# A nanobody against spermidine N(1)-acetyltransferase

The target is spermidine N(1)-acetyltransferase from Actinomycetes: MMHDRRSLAPAAELPLETKRLRLRLHDADDAGWLHELYSRPDVARYLLDEPWTEDVTRDKLAERLARTGLDEDRGALALVIEHEGVAIGDVALWLTDHEHRQGEIGWVLDPAHGGRGLATEAVRAVLTLGFEHYTLHRVTAQMDARNSASAALARRVGFRLEAHHVQDWFSKGEWTDTLIYALLASEYVGAGRSAGTSGPLG

The starting nanobody, numbered sequentially along its chain: QVQLVEYGGGSVQAGGYLRLSCVASGSISRIYLMGWYRQAPGKERELVASITNARFTFYADSVKGRFTISRDNAKNTVYLQMNSLKPEDTAVYYCAASLNVLDGYRYWGQGTQVTVSS

Here is the predicted structure of the unmutated complex.
Amino acid sequence: MMHDRRSLAPAAELPLETKRLRLRLHDADDAGWLHELYSRPDVARYLLDEPWTEDVTRDKLAERLARTGLDEDRGALALVIEHEGVAIGDVALWLTDHEHRQGEIGWVLDPAHGGRGLATEAVRAVLTLGFEHYTLHRVTAQMDARNSASAALARRVGFRLEAHHVQDWFSKGEWTDTLIYALLASEYVGAGRSAGTSGPLG
Amino acid sequence: QVQLVEYGGGSVQAGGYLRLSCVASGSISRIYLMGWYRQAPGKERELVASITNARFTFYADSVKGRFTISRDNAKNTVYLQMNSLKPEDTAVYYCAASLNVLDGYRYWGQGTQVTVSS
């Protein structure tokens, strides 16, 4: 019987270690810090959700505990961003089209840890997983157009702005705009690689 | 803005079956995850099952093997087939939708009552 060769690879080796970060799977002890982070209005301002209640936190943690890789029956990878042993946010990569290797990435970082390139470092590590380990063809990122920090991050890691949907989403009592960024495997430049060292001249 | 409407609730005896459906309308191209939650009187709401737009599924342990979630993207409809129903399955069942892995469920239906008598 022919096996579907578009199944993604087994779960990546976790946690991921970067220069300053440890990106690990969720565990049951994450409820407290998730609630503290996501219940804050400044964190939830540009998310599609209201600030999280304890009930929502419990539901979302249950979902995240199951999201351990893009392979076979899981379809999503949800990671905790740890800096110096402290959870400061999260990052997730999930399939939007399994057959054709398309995914979407999202991230939330505690604003108290912003401005230091930590979210960028986390996103790059996850994009490395997506393109190099899971061989994704395309990854998108979506955000409220007012979320200038996330838009700047997307541009820094190489995403192209593909769409700006004007007043396409009603959120928190107002009509909002959506930005959609995309990155193709052919546009992706892996961490630690430079065009001059591995590529031909011209 | 997404609107969700549930159908198919009702009363059955233990061992019976029901099929719930939830029809989504509005700006549905952005829906990543649809699912079913339930809440019995005096209890916390709990996730029952969910399905992504790529058709990856999740089931709570309490329903695994008895309930099946499926999704018809052409009809913007998610279904919950509930077999081998038990009195413990009695609850209001809510359809819910989420736009990504990190956000909570943003859109909820009005709920439909399922009653399983012994």

All structures and binding outcomes here are computed predictions, and none comes from an experiment.

## The CDR loops against the enzyme

The first round changes aspartate 103 to glycine in CDR3, and computed binding goes up. Asp103 hydrogen-bonds to the target's Leu48 backbone and lies against its Asp49. Glycine gives up both contacts but keeps a backbone hydrogen bond to the target's Lys60, while the binder's Leu102 gains packing on target Arg64 and Asp90. Removing a negative charge beside Asp49 may explain the gain. The glycine design becomes the incumbent, the best so far and the base for further edits.

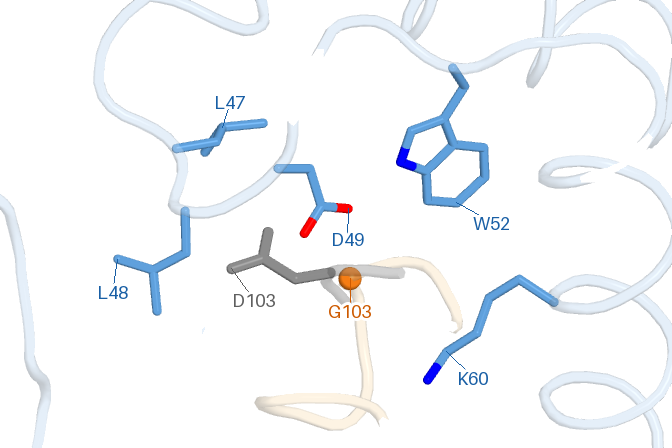
Aspartate 103 to glycine near target Leu48, Asp49 and Lys60, with the old side chain gray, the new one orange and target residues blue. These views use one predicted model apiece and draw its polar contacts as dashes; the text counts only contacts that most of the models share.

Threonine 52 to isoleucine, in CDR2, leaves computed binding about level. Isoleucine packs against the target's Arg67, which threonine only grazes, but the binder's Tyr32 shifts from target Trp94 to Thr96. The changes may offset each other, and the incumbent stays.

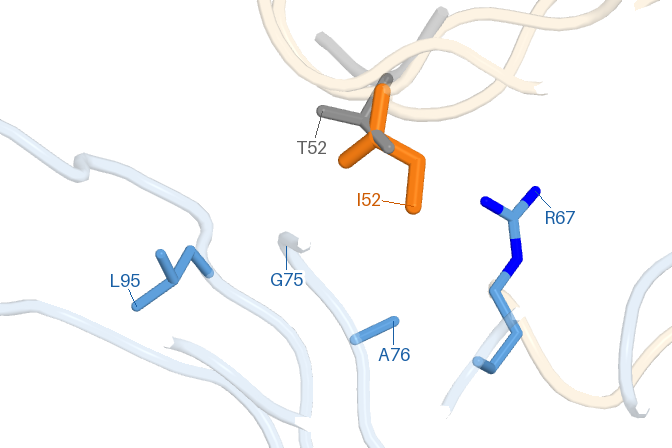
Threonine 52 to isoleucine, with target Arg67, Gly75 and Leu95.

With tyrosine 32 to asparagine in CDR1, computed binding hardly moves, so the edit is dropped. Tyrosine rests on the target's Trp94, whereas the smaller amide scarcely reaches Trp94 or Thr96. That aromatic contact seems dispensable.

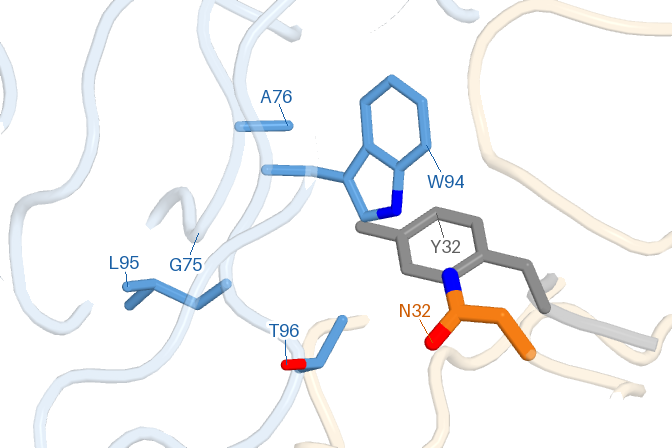
Tyrosine 32 to asparagine, with target Trp94, Leu95 and Thr96.

## CDR3 and the helix around the target's Glu63

Computed binding goes down when the next round changes tyrosine 105 to lysine. Tyrosine hydrogen-bonds to the target's Glu63. Lysine, despite its complementary charge, does not take over that bond and only brushes target Leu48 and Asp49. The rigid ring probably positions a donor better than a flexible chain does. Tyr105 stays.

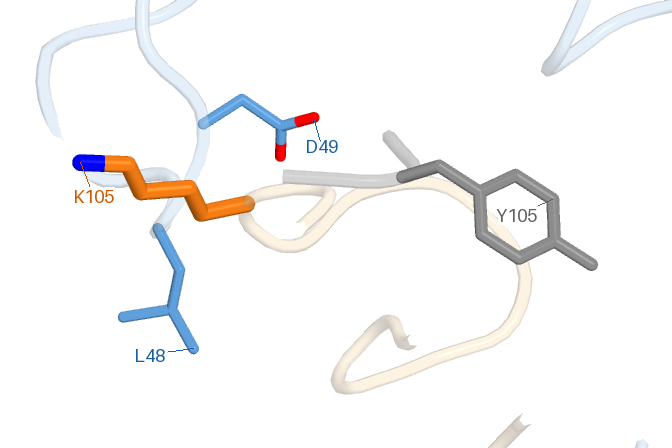
Tyrosine 105 to lysine near target Leu48 and Asp49, with the old binder laid onto the new pose.

Serine 98 to tryptophan, also in CDR3, lowers computed binding and is discarded. Serine's hydrogen bond to the target's Lys60 gives way to packing on Asp59 and Lys60. Although the binder's Arg106 gains a salt bridge to Asp59, a large ring appears to be a poor substitute for a small hydroxyl on this charged surface.

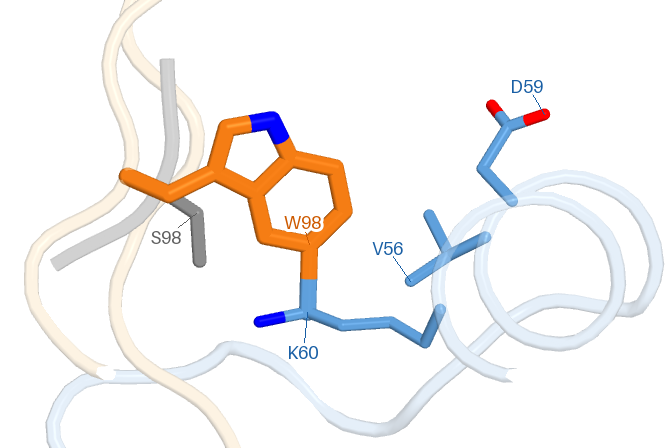
Serine 98 to tryptophan, with target Val56, Asp59 and Lys60.

## The CDR3 tip and the CDR2 face

One round pairs phenylalanine 58 to histidine with leucine 102 to lysine, and computed binding goes down sharply. In the incumbent, Phe58 in CDR2 rests on the target's Ala66, and Leu102 nestles among target residues including Ala92, Gly106 and Trp107. The variant cannot be placed reliably and is dropped. Burying a charge at 102 could be costly, but the two edits cannot be separated.

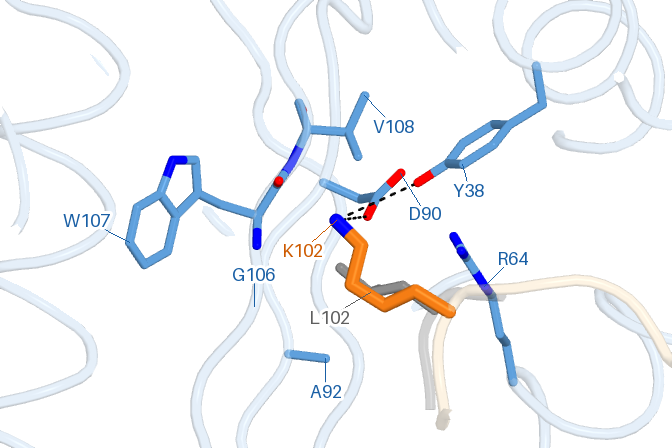
Leucine 102 to lysine, with target Arg64, Asp90, Ala92 and Trp107.

Serine 50 to lysine, in CDR2, sends computed binding far down and is rejected. Serine hydrogen-bonds to the target's Glu63 and Arg67, while the lysine variant has no dependable modelled arrangement. A long, positive side chain may not fit where a short hydroxyl serves both partners.

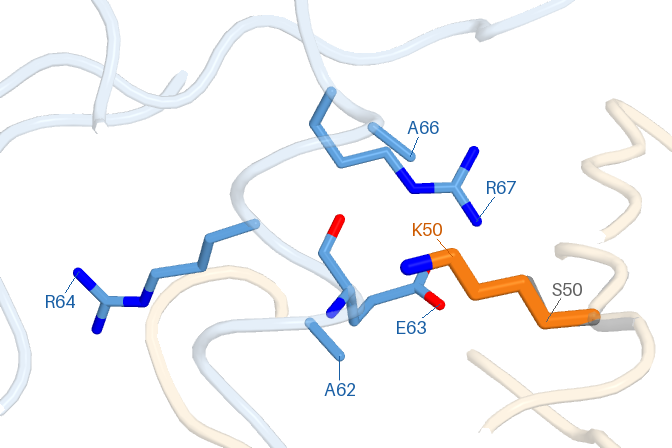
Serine 50 to lysine near target Glu63 and Arg67, with the variant laid onto the earlier design's pose.

Computed binding drops steeply with leucine 102 to proline. Besides filling its pocket, leucine makes a backbone hydrogen bond to the target's Arg64. The variant's position is too uncertain to read contacts from, but proline is shorter and constrains the backbone, so it plausibly spoils the fit of the loop tip. Leu102 remains.

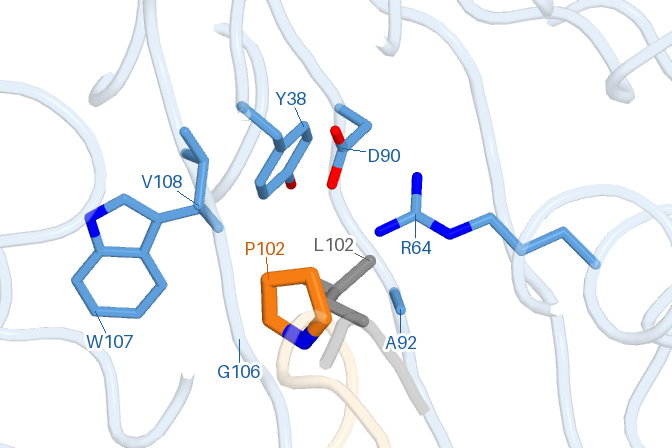
Leucine 102 to proline, with target Arg64, Ala92, Gly106 and Trp107.

Phenylalanine 56 to serine, in CDR2, makes little difference to computed binding. The ring lies across the target's Asp73, Arg74, Gly75, Leu95 and His98. Serine instead hydrogen-bonds to the target's Glu72 backbone, and the binder's Ala54 settles on Leu95. This mostly loop surface seems to accept either arrangement, and the incumbent holds.

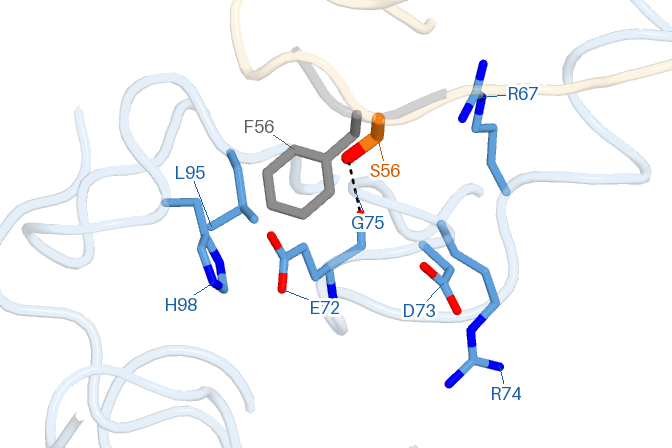
Phenylalanine 56 to serine, with target Glu72, Arg74, Leu95 and His98.

When serine 50 to alanine comes with phenylalanine 56 to histidine, computed binding goes down a long way, and neither is kept. Alanine loses the hydrogen bonds to target Glu63 and Arg67 and makes no lasting contact. Histidine bonds to the target's Glu72 backbone and packs on Glu72 and Gly75. Since position 56 tolerates serine, the missing hydroxyl at 50 is the likelier cause, though it is not isolated.

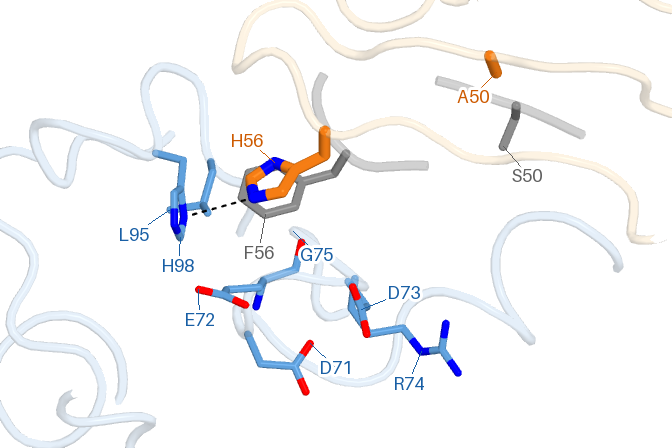
Phenylalanine 56 to histidine, made together with serine 50 to alanine, near target Glu72, Gly75 and Leu95.

## CDR1 and the base of CDR3

The next round combines tyrosine 32 to lysine with arginine 106 to glutamine, and computed binding goes up. Position 32 trades packing on the target's Trp94 for a salt bridge to its Glu104. Position 106 trades a hydrogen bond to the target's Leu48 backbone for one to Asp49. Both new side chains suit acidic partners, so either or both may account for the gain. The pair enters the incumbent.

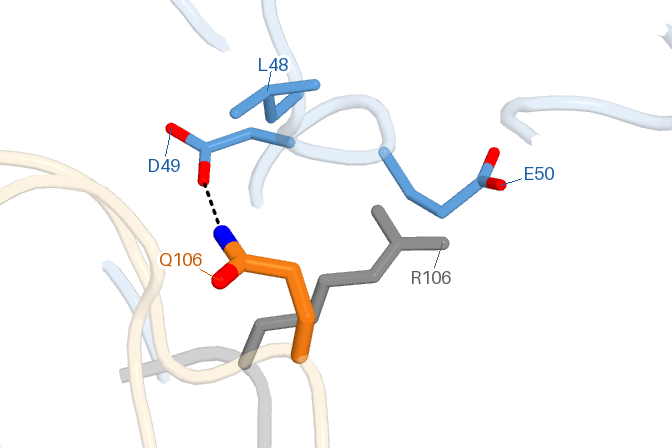
Arginine 106 to glutamine, with target Leu48, Asp49 and Glu50.

Computed binding is essentially unchanged by serine 27 to isoleucine in CDR1. Both side chains lie against the target's Trp169, and the extra hydrocarbon finds no new partner. Ser27 is retained.

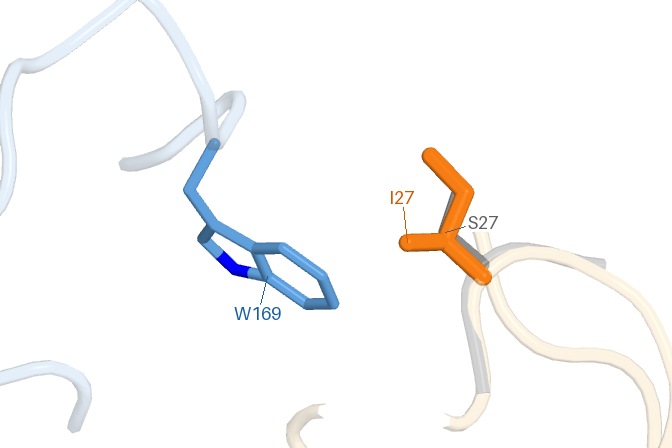
Serine 27 to isoleucine, with target Trp169.

## Around the target's Glu63 and Arg67

Serine 50 to aspartate, together with tyrosine 105 to phenylalanine, takes computed binding far down. Aspartate forms salt bridges to the target's Arg67 and Arg74, and phenylalanine still packs on its Glu63. However, both original hydroxyls hydrogen-bond to Glu63, and neither replacement can donate such a bond. Leaving that carboxylate without them, near another acid, may outweigh the new bridges. The edits share the result and are both dropped.

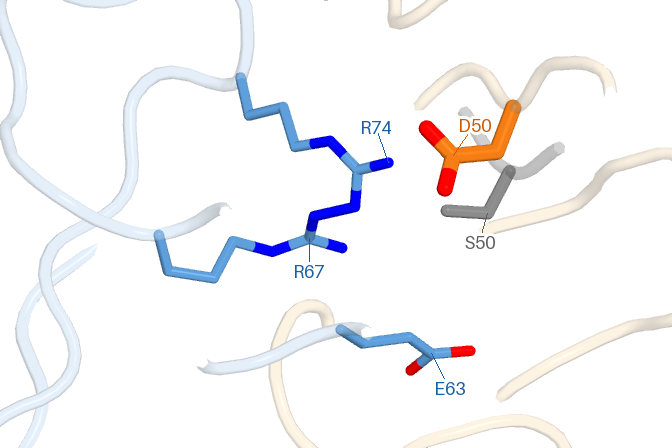
Serine 50 to aspartate, with target Glu63, Arg67 and Arg74.

Phenylalanine 58 to leucine keeps computed binding about where it is. Leucine preserves the packing on target Glu63 and Ala66 and loses that on Ala62, suggesting that a nonpolar side chain suffices on this helix face. The incumbent keeps Phe58.

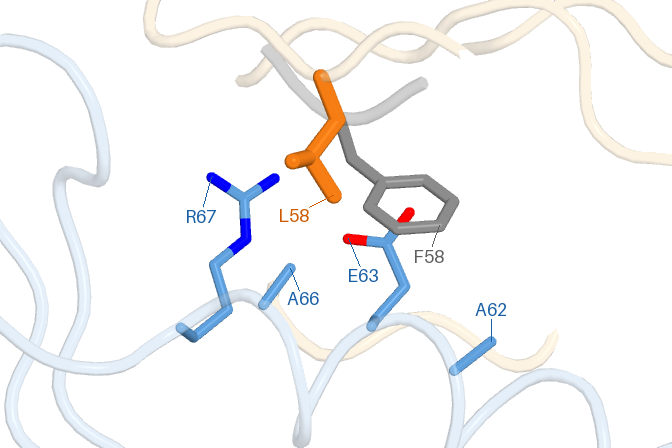
Phenylalanine 58 to leucine, with target Ala62, Glu63 and Ala66.

A large fall in computed binding follows serine 50 to glutamine. Serine bonds to the target's Glu63, and although glutamine can also donate hydrogen bonds, the variant has no trustworthy predicted placement. The site probably needs a side chain that is both short and a donor, so serine stays.

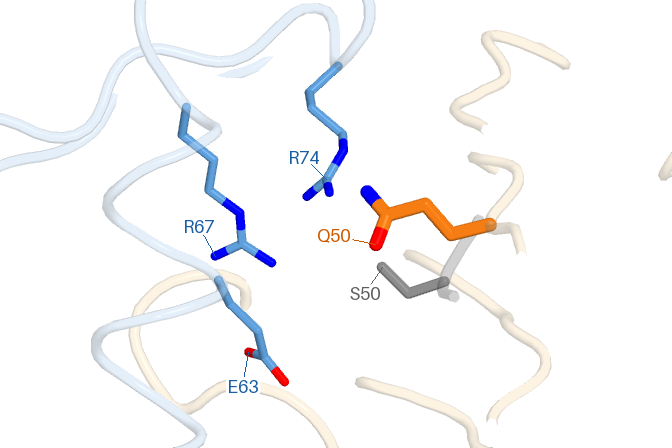
Serine 50 to glutamine, with target Glu63, Arg67 and Arg74.

## CDR3 beside the target's Trp94

With valine 101 to leucine, computed binding goes up sharply. Valine packs on the target's Trp94 and makes a backbone hydrogen bond to its Lys60. Leucine keeps Trp94, adds packing on Arg67 and moves the backbone bond to Arg67. The binder's Lys32 also gains a hydrogen bond to target Gln142. The larger side chain probably fills the space between Trp94 and Arg67 more fully. This design becomes the incumbent.

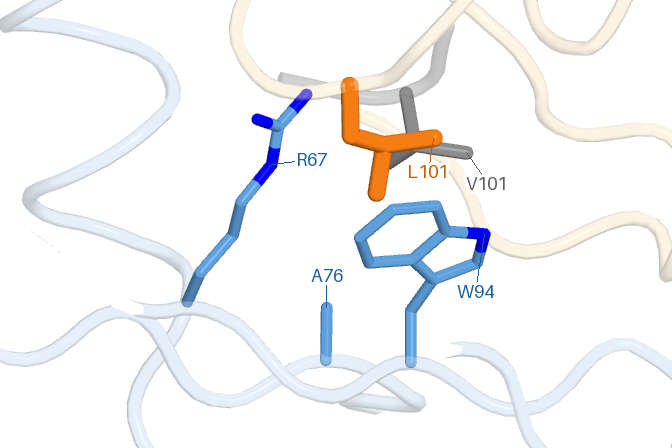
Valine 101 to leucine, with target Arg67, Ala76 and Trp94.

Leucine 101 to isoleucine leaves computed binding much the same. Isoleucine keeps the contacts with target Arg67 and Trp94 and restores the backbone bond to Lys60. Side-chain size thus seems to matter more here than branching, and Leu101 stays.

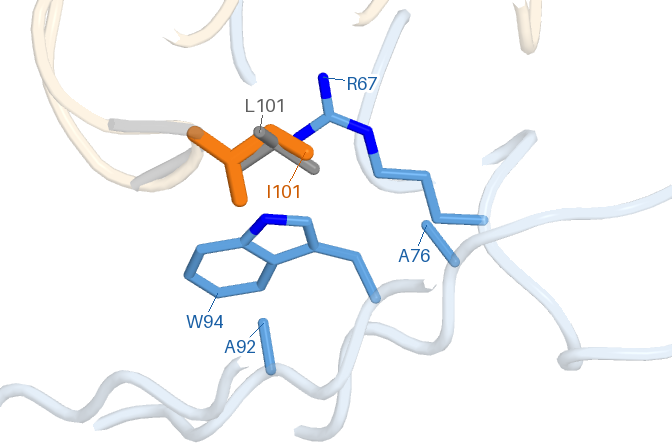
Leucine 101 to isoleucine, with target Arg67, Ala92 and Trp94.

## The complex and what the target asks of a binder

The best design carries tyrosine 32 to lysine, valine 101 to leucine, aspartate 103 to glycine and arginine 106 to glutamine. Its computed binding is far above that of the start, and its interface is predicted with confidence.

Its sequence is: QVQLVEYGGGSVQAGGYLRLSCVASGSISRIKLMGWYRQAPGKERELVASITNARFTFYADSVKGRFTISRDNAKNTVYLQMNSLKPEDTAVYYCAASLNLLGGYQYWGQGTQVTVSS

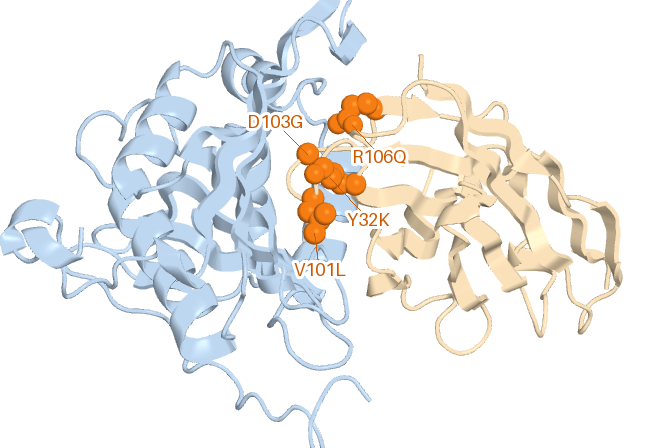
The whole final complex, with the target pale blue, the binder pale orange and the side chains that differ from the start as orange spheres.

The predictions favor a hydrophobic CDR3 tip: leucine or isoleucine at 101 between the target's Arg67 and Trp94, and leucine at 102 against its Ala92, Gly106 and Trp107. Next to them, glycine at 103 is preferred to aspartate.

They also favor well-placed hydroxyls along the target's helix, with the binder's Ser50 and Tyr105 facing Glu63 and its Ser98 near Lys60. The binder's Lys32 and Gln106, supported only as a pair, meet the target's acidic Glu104 and Asp49. Binder positions 27, 52, 56 and 58 each tolerate the single substitution tried, without predicted gain.

The predictions argue against proline at 102, tryptophan at 98 and lysine at 105, and less certainly against lysine at 102. Most consistently, they argue against replacing the binder's Ser50: every design that does so, alone or with another edit, has far lower computed binding.